User: The target is a RimI-like ribosomal protein S18 acetylase from Solirubrobacter, possibly just one domain. What is its site like?

Target sequence: MWTIDHEPLDSPESEALLRAYFLDIIERYHRRPIAPQEVDDAMDEDRTEGLAAWLLARWDGTPAGCAGLRAHGALTRMYIVPEYRRRGGARLIVRAVEDAARRLGMETLQIDTRDDLVEAQALYLSEGYLEVDPFSDEEFAERFYEKRLTEN

Starting minibinder: MRKYNPYGPPLSEEEEREAEEAFKRVKRELEELGLLEKIREKLKKGPLTWKEAKEIHRELYKKTGKRFKRRALADVVYEEYEEELRRRQ

In silico complex, binder last:
């Protein structure tokens, strides 16, 4: 059973999930064994700042995913631990980020993603996001999505 | 032999053709800008780091004004890495 809670970014569980997030993206890029120091370096260089919300997803109490909300209305650092994928957690955490954004008065939620993450793209479309023109120059952002956050 | 991405979904035949064309185009641009040589020199000293990969993506965009697919650039870097490993045997 999933639970999704606000969490301090620097909790041990948050650090572990952020490490898994960075390892996943770095390993997918390089396609070679990744030394722990490479993940440490990436976390130090790409430390997340300016988050308006940080959420952890747990499956029966076990940390199994995370996502963040940037102050300017963007979802970031979304990650689900592989063995807990396809259990509905990704949909639930996206909705929780949307709820956090609504409570903060944000009118839209933006997501950028990699072109090769087809399953994430399908999720965003099914949750009412529309693909839009690029809104940032970030080096790894290839597809851009946006959803107007209205009541109900 | 072209490397596959075990972390992504299987590609259709059309998607594979597009990926191959994107690979060739990115490799040509890297060669023309001298960036492929920089990648090769770095690989002689060790694997390309995540920071270095991001810097290459950024420089490529800055110099060409074009967005190249991440997978295509990653595939070029991977091919060069594999070639360096073979050279050392």
């Amino acid at each position: 059973m999933w639970t999704i809670d606000h969490e301090p970014l620097d909790s041990p569980e948050s650090e572990a999930l952020l490490r898994a997030y960075f390892l996943d993206i770095i390993e997918r890029y390089h396609r070679r064994p990744i030394a722990p120091q490479e993940v440490d370096d990436a976390m130090d260089e790409d430390r997340t700042e300016g988050l308006a919300a940080w959420l952890l997803a747990r499956w029966d109490g076990t940390p199994a995913g995370c996502a963040g909300l940037r102050a300017h209305g963007a979802l970031t650092r979304m990650y689900i631990v592989p063995e807990y994928r396809r259990r509905g957690g990704a949909r639930l955490i996206v909705r929780a980020v949307e709820d956090a954004a609504r409570r903060l008065g944000m009118e839209t939620l933006q997501i950028d993603t990699r072109d090769d993450l087809v399953e994430a793209q399908a999720l965003y479309l099914s949750e009412g996001y529309l693909e839009v023109d690029p809104f940032s120059d970030e080096e790894f952002a290839e597809r851009f999505y946006e959803k107007r956050l209205t009541e109900n | 032999m072209r490397k596959y991405n075990p972390y992504g979904p299987p590609l259709s035949e059309e998607e594979e053709r597009e990926a191959e064309e994107a690979f060739k185009r990115v490799k040509r641009e890297l060669e023309e800008l001298g960036l492929l040589e920089k990648i090769r020199e770095k690989l002689k000293k060790g694997p390309l780091t995540w920071k270095e990969a991001k810097e290459i993506h950024r420089e490529l965009y800055k110099k060409t004004g074009k967005r190249f697919k991440r997978r295509a650039l990653a595939d070029v870097v991977y091919e060069e890495y594999e070639e360096e490993l073979r050279r050392r045997q």

Model: The target offers a hydrophobic patch of Ile25, Ile26, Tyr29 and Phe140, arginines including Arg31 and Arg32, and acidic loops around Asp116 and Glu139. All structures and binding effects here, however plausible, are computed rather than measured.

User: What does changing binder asparagine 5 to arginine do?

Model: It is predicted to be tolerated, without gain. Either loop residue only grazes target Asp116. The starting design remains the reference, the best so far, on which each mutant is built.

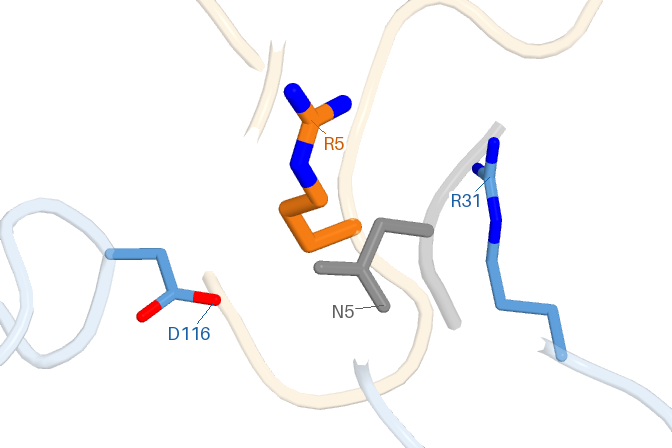
Asparagine 5 to arginine near target Arg31 and Asp116, with the old side chain gray, the new one orange and target residues blue. In every panel, a dashed line is a polar contact in that particular model; the text follows the consensus of the predictions, so the two can differ.

User: And arginine 70 to histidine?

Model: This mutant ranks higher and becomes the reference. In the binder's fourth helix, arginine lies against target Tyr29 and Phe140, but close to positively charged Arg114. Histidine keeps that packing and trades a hydrogen bond to the target's Phe140 backbone for one to Glu142. Being mostly neutral, it probably also eases the repulsion.

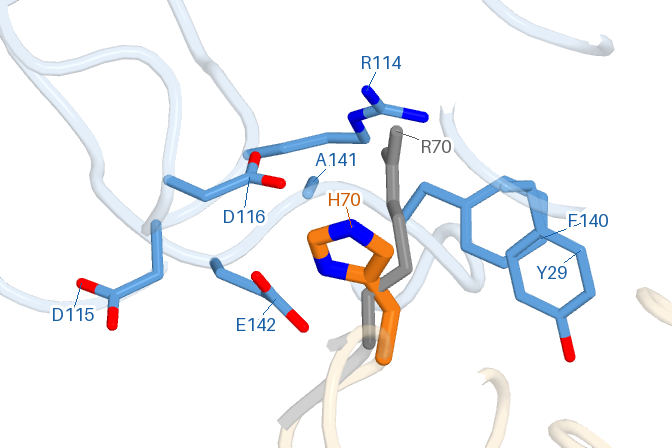
Arginine 70 to histidine, with target Tyr29, Arg114, Phe140 and Glu142.

User: What about lysine 54 to arginine, arginine 67 to asparagine and aspartate 75 to glutamate together?

Model: By the model, that mutant is far less likely to bind. In the reference, binder Lys54 and Asp75 form salt bridges with target Asp46 and Arg31, while binder Arg67 only skims an acidic loop. The mutant cannot be placed reliably, so no single change can be blamed.

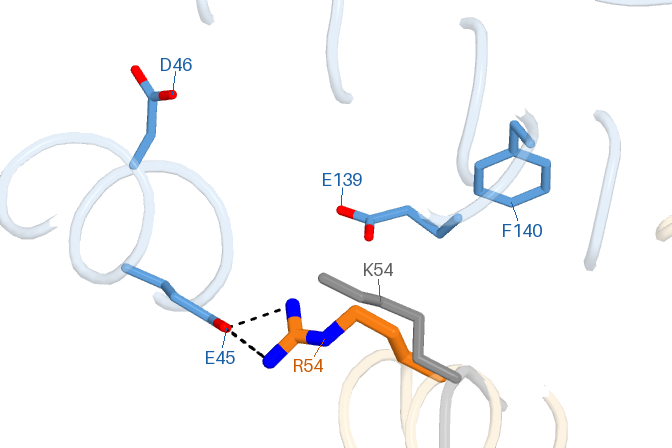
Lysine 54 to arginine, with target Glu45, Asp46, Glu139 and Phe140.

User: How does asparagine 5 to arginine fare on the present reference?

Model: It ranks about level and is not kept. A hydrogen bond to the target's Asp116 backbone gives way to contact with Val118, perhaps an even trade.

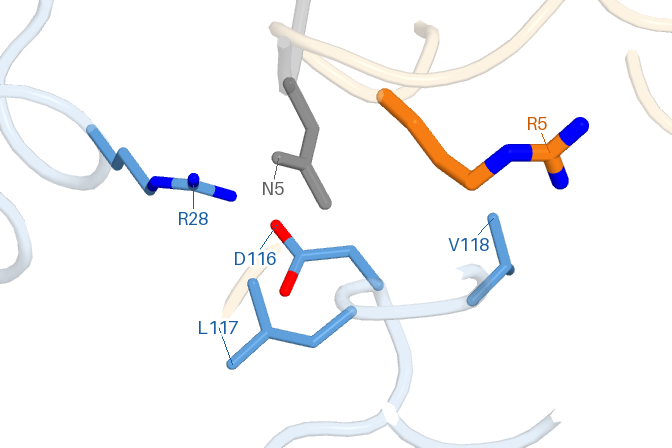
Asparagine 5 to arginine, with target Arg28, Asp116 and Val118.

User: Histidine 70 to phenylalanine?

Model: This is predicted to be severely damaging, and no dependable binding arrangement emerges. Phenylalanine supplies a ring but cannot make histidine's side-chain hydrogen bond to target Glu142. A larger, nonpolar ring probably suits these charged surroundings poorly.

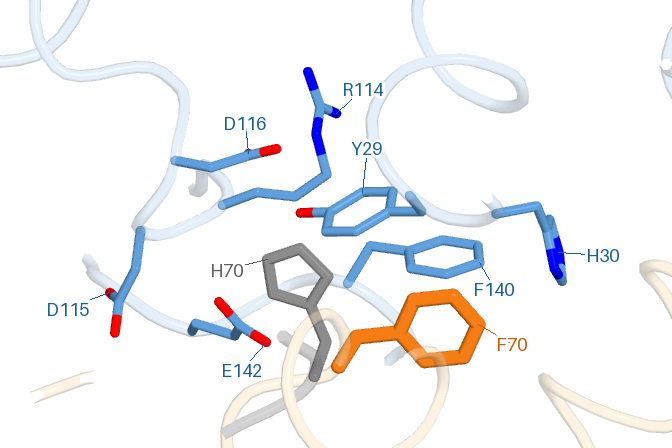
Histidine 70 to phenylalanine, with target Tyr29, Arg114, Asp116 and Glu142.

User: Lysine 54 to histidine?

Model: The change is expected to reduce affinity. Both residues reach target Phe140 from the binder's third helix, but histidine replaces the salt bridge to target Asp46 with a hydrogen bond to Glu139. Binder Leu48 also loses its backbone hydrogen bond to target His30. Either loss could matter.

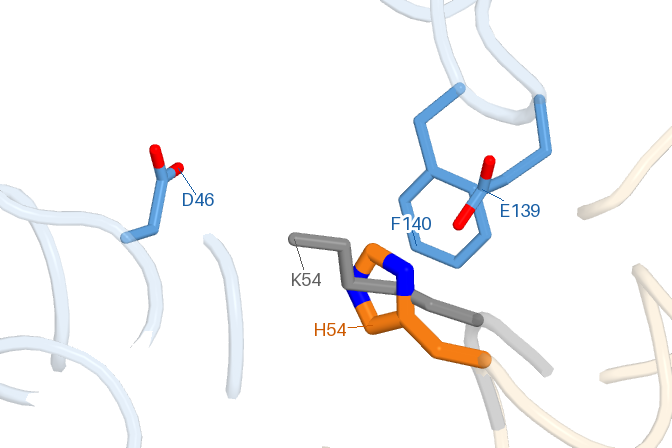
Lysine 54 to histidine, with target Asp46, Glu139 and Phe140.

User: What happens with tryptophan 50 to phenylalanine?

Model: Predicted binding stays about the same, so the reference stands. At this third-helix position, the smaller ring loses target Ile25 and Ala42 but still meets Ile26, Tyr29 and Phe140, apparently covering enough of the hydrophobic patch.

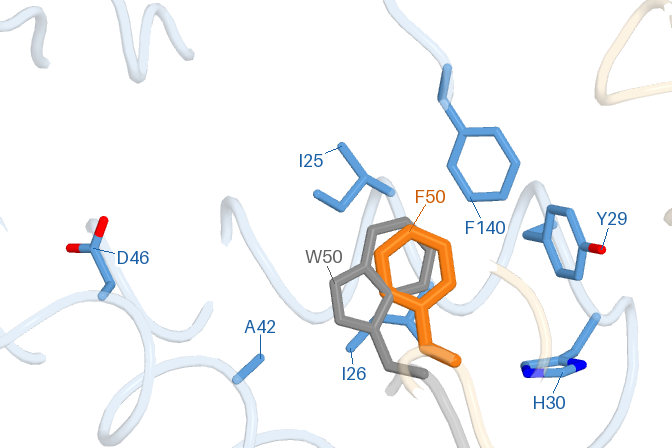
Tryptophan 50 to phenylalanine, with target Ile25, Ile26, Tyr29 and Phe140.

User: And its neighbor, lysine 51 to arginine?

Model: It is predicted to be neutral and is not carried forward. Simple contact with target Glu45 becomes a salt bridge, which may add little because lysine already supplies a positive charge there.

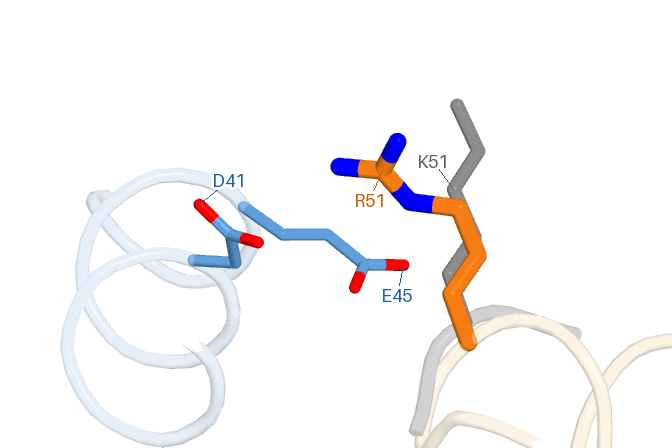
Lysine 51 to arginine, with target Asp41 and Glu45.

User: Tryptophan 50 to serine?

Model: That is predicted to destabilize the complex greatly. Serine hydrogen bonds to target His30 but gives up the packing against Ile25, Ile26, Tyr29, Ala42 and Phe140. Since phenylalanine is tolerated, the likely problem is lost hydrophobic bulk.

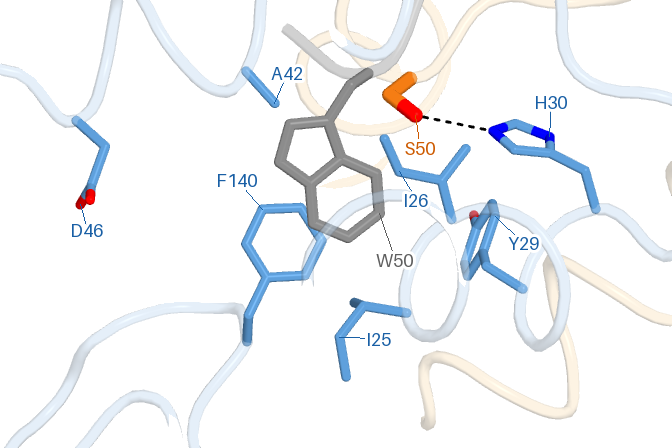
Tryptophan 50 to serine, with target Ile26, Tyr29, His30 and Phe140.

User: How about proline 47 to isoleucine, histidine 70 to arginine and alanine 74 to valine?

Model: The combination ranks far lower, with no trustworthy placement on the target. In the reference, binder Pro47 touches target Arg32, and binder His70 and Ala74 both meet target Tyr29. Arginine undoes an earlier gain and valine might crowd that tyrosine, but the effects cannot be separated.

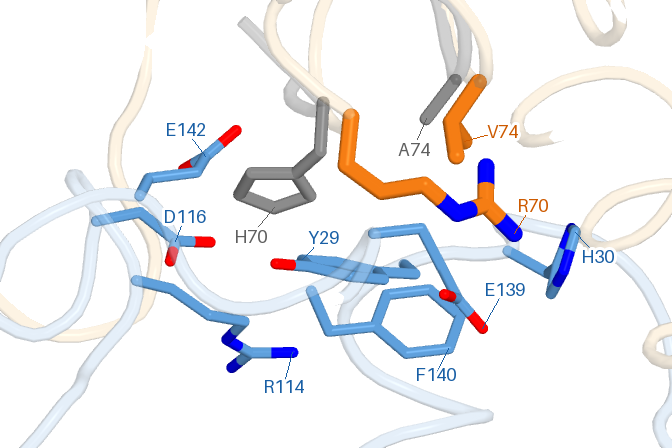
Histidine 70 to arginine and alanine 74 to valine, with target Tyr29, Arg114 and Glu142.

User: Arginine 2 to glutamate, asparagine 5 to aspartate and aspartate 75 to serine?

Model: By the model, this mutant is less likely to bind. Binder positions 2 and 5 lose, respectively, a faint contact with target Arg31 and a hydrogen bond to the Asp116 backbone. Binder Ser75 makes a hydrogen bond to target Arg31 in place of a salt bridge. Any of these could contribute.

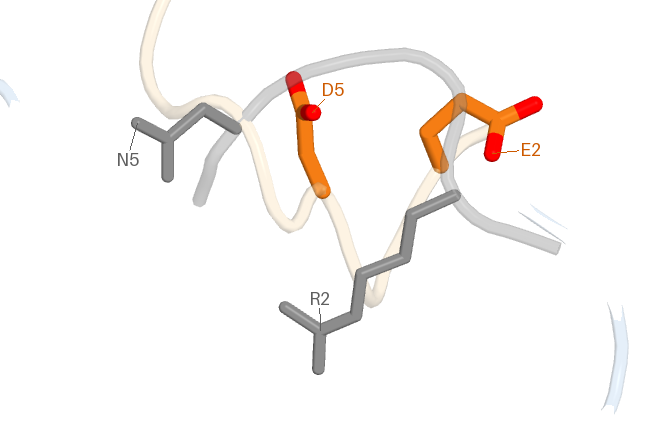
Asparagine 5 to aspartate and arginine 2 to glutamate, with the old binder overlaid on the new pose.

User: What does proline 47 to isoleucine do alone?

Model: It is expected to enhance affinity, and joins His70 in the binder reference. This loop position keeps its contact with target Arg32 and now reaches Glu38, plausibly because the branched side chain covers more surface. The earlier triple mutant therefore probably suffers from its other changes, or from the combination.

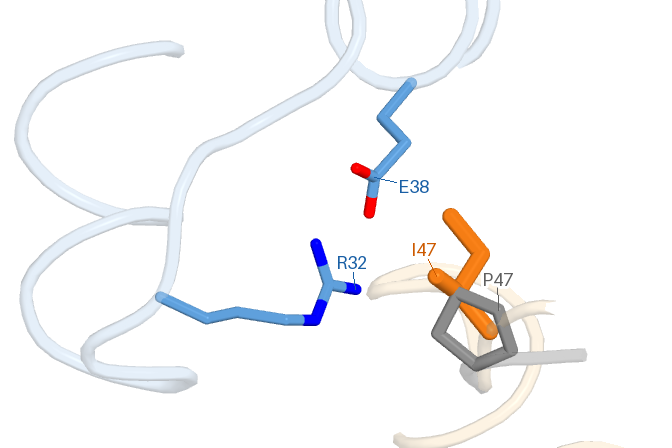
Proline 47 to isoleucine, with target Arg32 and Glu38.

User: And tryptophan 50 to phenylalanine on this reference?

Model: Here it is predicted to be advantageous, and it is kept. Phenylalanine retains target Ile25, Ile26, Tyr29 and Phe140 while losing Phe22 and Ala42. Elsewhere, binder His57 regains contact with target Glu139, and binder Arg71 no longer sits near the like charge of target Arg114. Those shifts may help, though the contacts do not settle why the outcome differs this time.

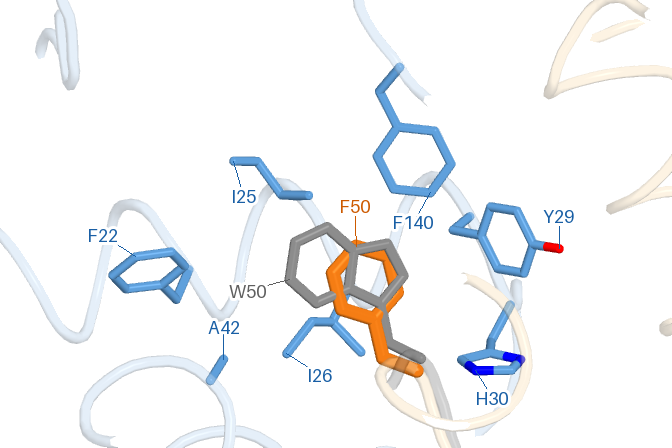
Tryptophan 50 to phenylalanine, with target Phe22, Ile25, Ile26, Tyr29 and Phe140.

User: What about asparagine 5 to arginine, tyrosine 7 to asparagine and glutamate 82 to leucine?

Model: Together they are predicted to stabilize the complex, and all enter the reference. Binder Arg5 rests on target Val118, and binder Asn7 exchanges tyrosine's contact with target Arg31 for a hydrogen bond to Arg28. Between them, binder Pro6 gains contact with target Asp116. Position 82, in the binder's fourth helix, makes no lasting target contact either way. The loop may fit better, but no single change earns the credit.

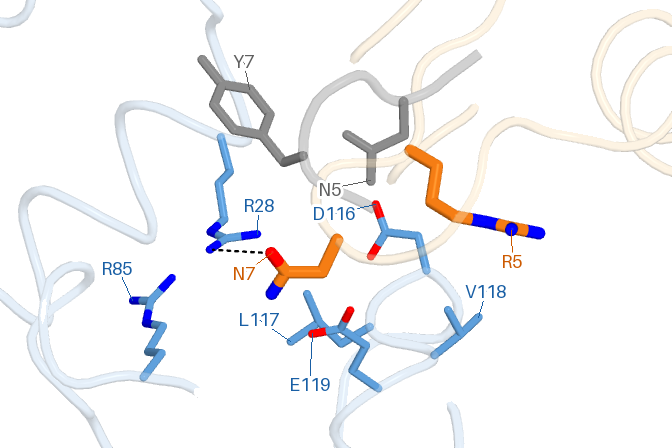
Tyrosine 7 to asparagine and asparagine 5 to arginine, with target Arg28, Asp116 and Val118 and the old binder overlaid on the new pose.

User: Leucine 48 to glutamate, phenylalanine 50 to methionine and arginine 58 to lysine?

Model: These are expected to reduce affinity sharply. In the reference, the binder's Leu48 backbone hydrogen bonds to target His30 and Arg32, its Phe50 covers the hydrophobic patch, and its Arg58 forms a salt bridge with target Glu139. The mutant's position is too uncertain to show which interaction gives way.

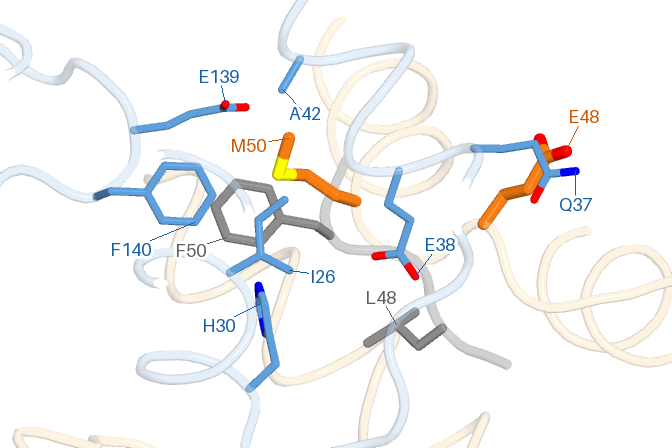
Phenylalanine 50 to methionine and leucine 48 to glutamate, with target Ile26, His30, Glu38 and Phe140.

User: Valine 77 to tyrosine?

Model: It ranks much lower. From the fourth helix, valine only brushes target Tyr29 and His30. Tyrosine presses against target Tyr29, while binder Arg67 loses its packing on target Asp137. The bulkier ring may shift the binder, but the contacts alone do not explain so large a drop.

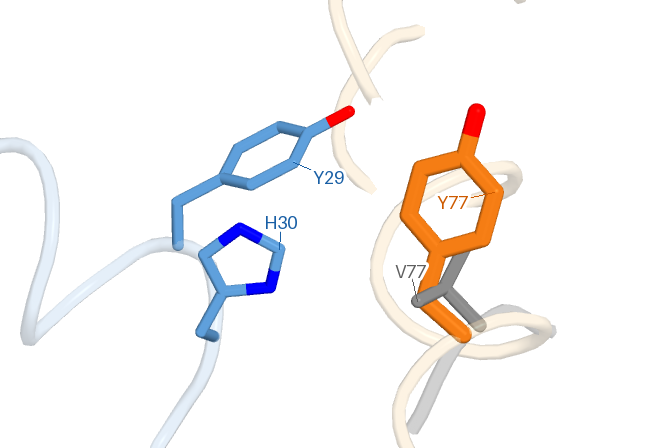
Valine 77 to tyrosine, with target Tyr29 and His30.

User: Which design is best overall?

Model: The binder carrying Arg5, Asn7, Ile47, Phe50, His70 and Leu82. By the model, it is far more likely to bind than the start, and its interface is predicted with confidence.

Final sequence: MRKYRPNGPPLSEEEEREAEEAFKRVKRELEELGLLEKIREKLKKGILTFKEAKEIHRELYKKTGKRFKHRALADVVYEEYLEELRRRQ

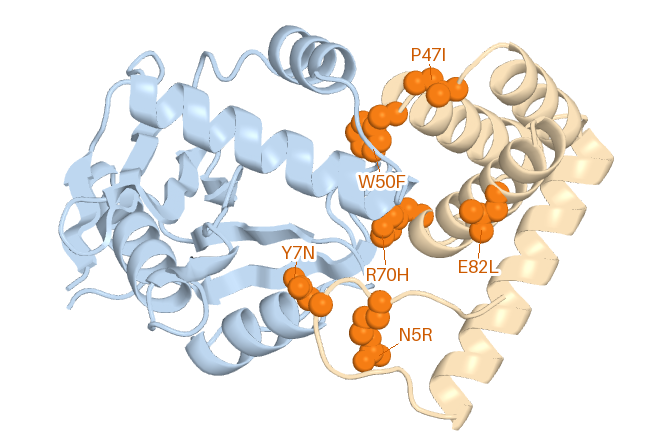
The final complex, with the target pale blue, the binder pale orange and side chains that differ from the start as orange spheres.

User: So what does this target want from a binder?

Model: The predictions favor an aromatic side chain at binder position 50, phenylalanine in the final setting, over target Ile25, Ile26, Tyr29 and Phe140. At 70 they favor histidine, which can hydrogen bond to target Glu142 while bringing little charge near Arg114. At 47 they favor isoleucine against target Arg32 and Glu38, beside the backbone hydrogen bonds of binder Leu48.

Around this core, the best model pairs binder Lys51, Lys54, Arg58, Arg67, Lys69 and Arg71 with acidic target residues, and binder Asp75 with target Arg31, though most of these pairings are not tested singly.

On the binder, the predictions argue against a small polar residue at 50, phenylalanine or arginine at 70, histidine at 54 and a bulky tyrosine at 77.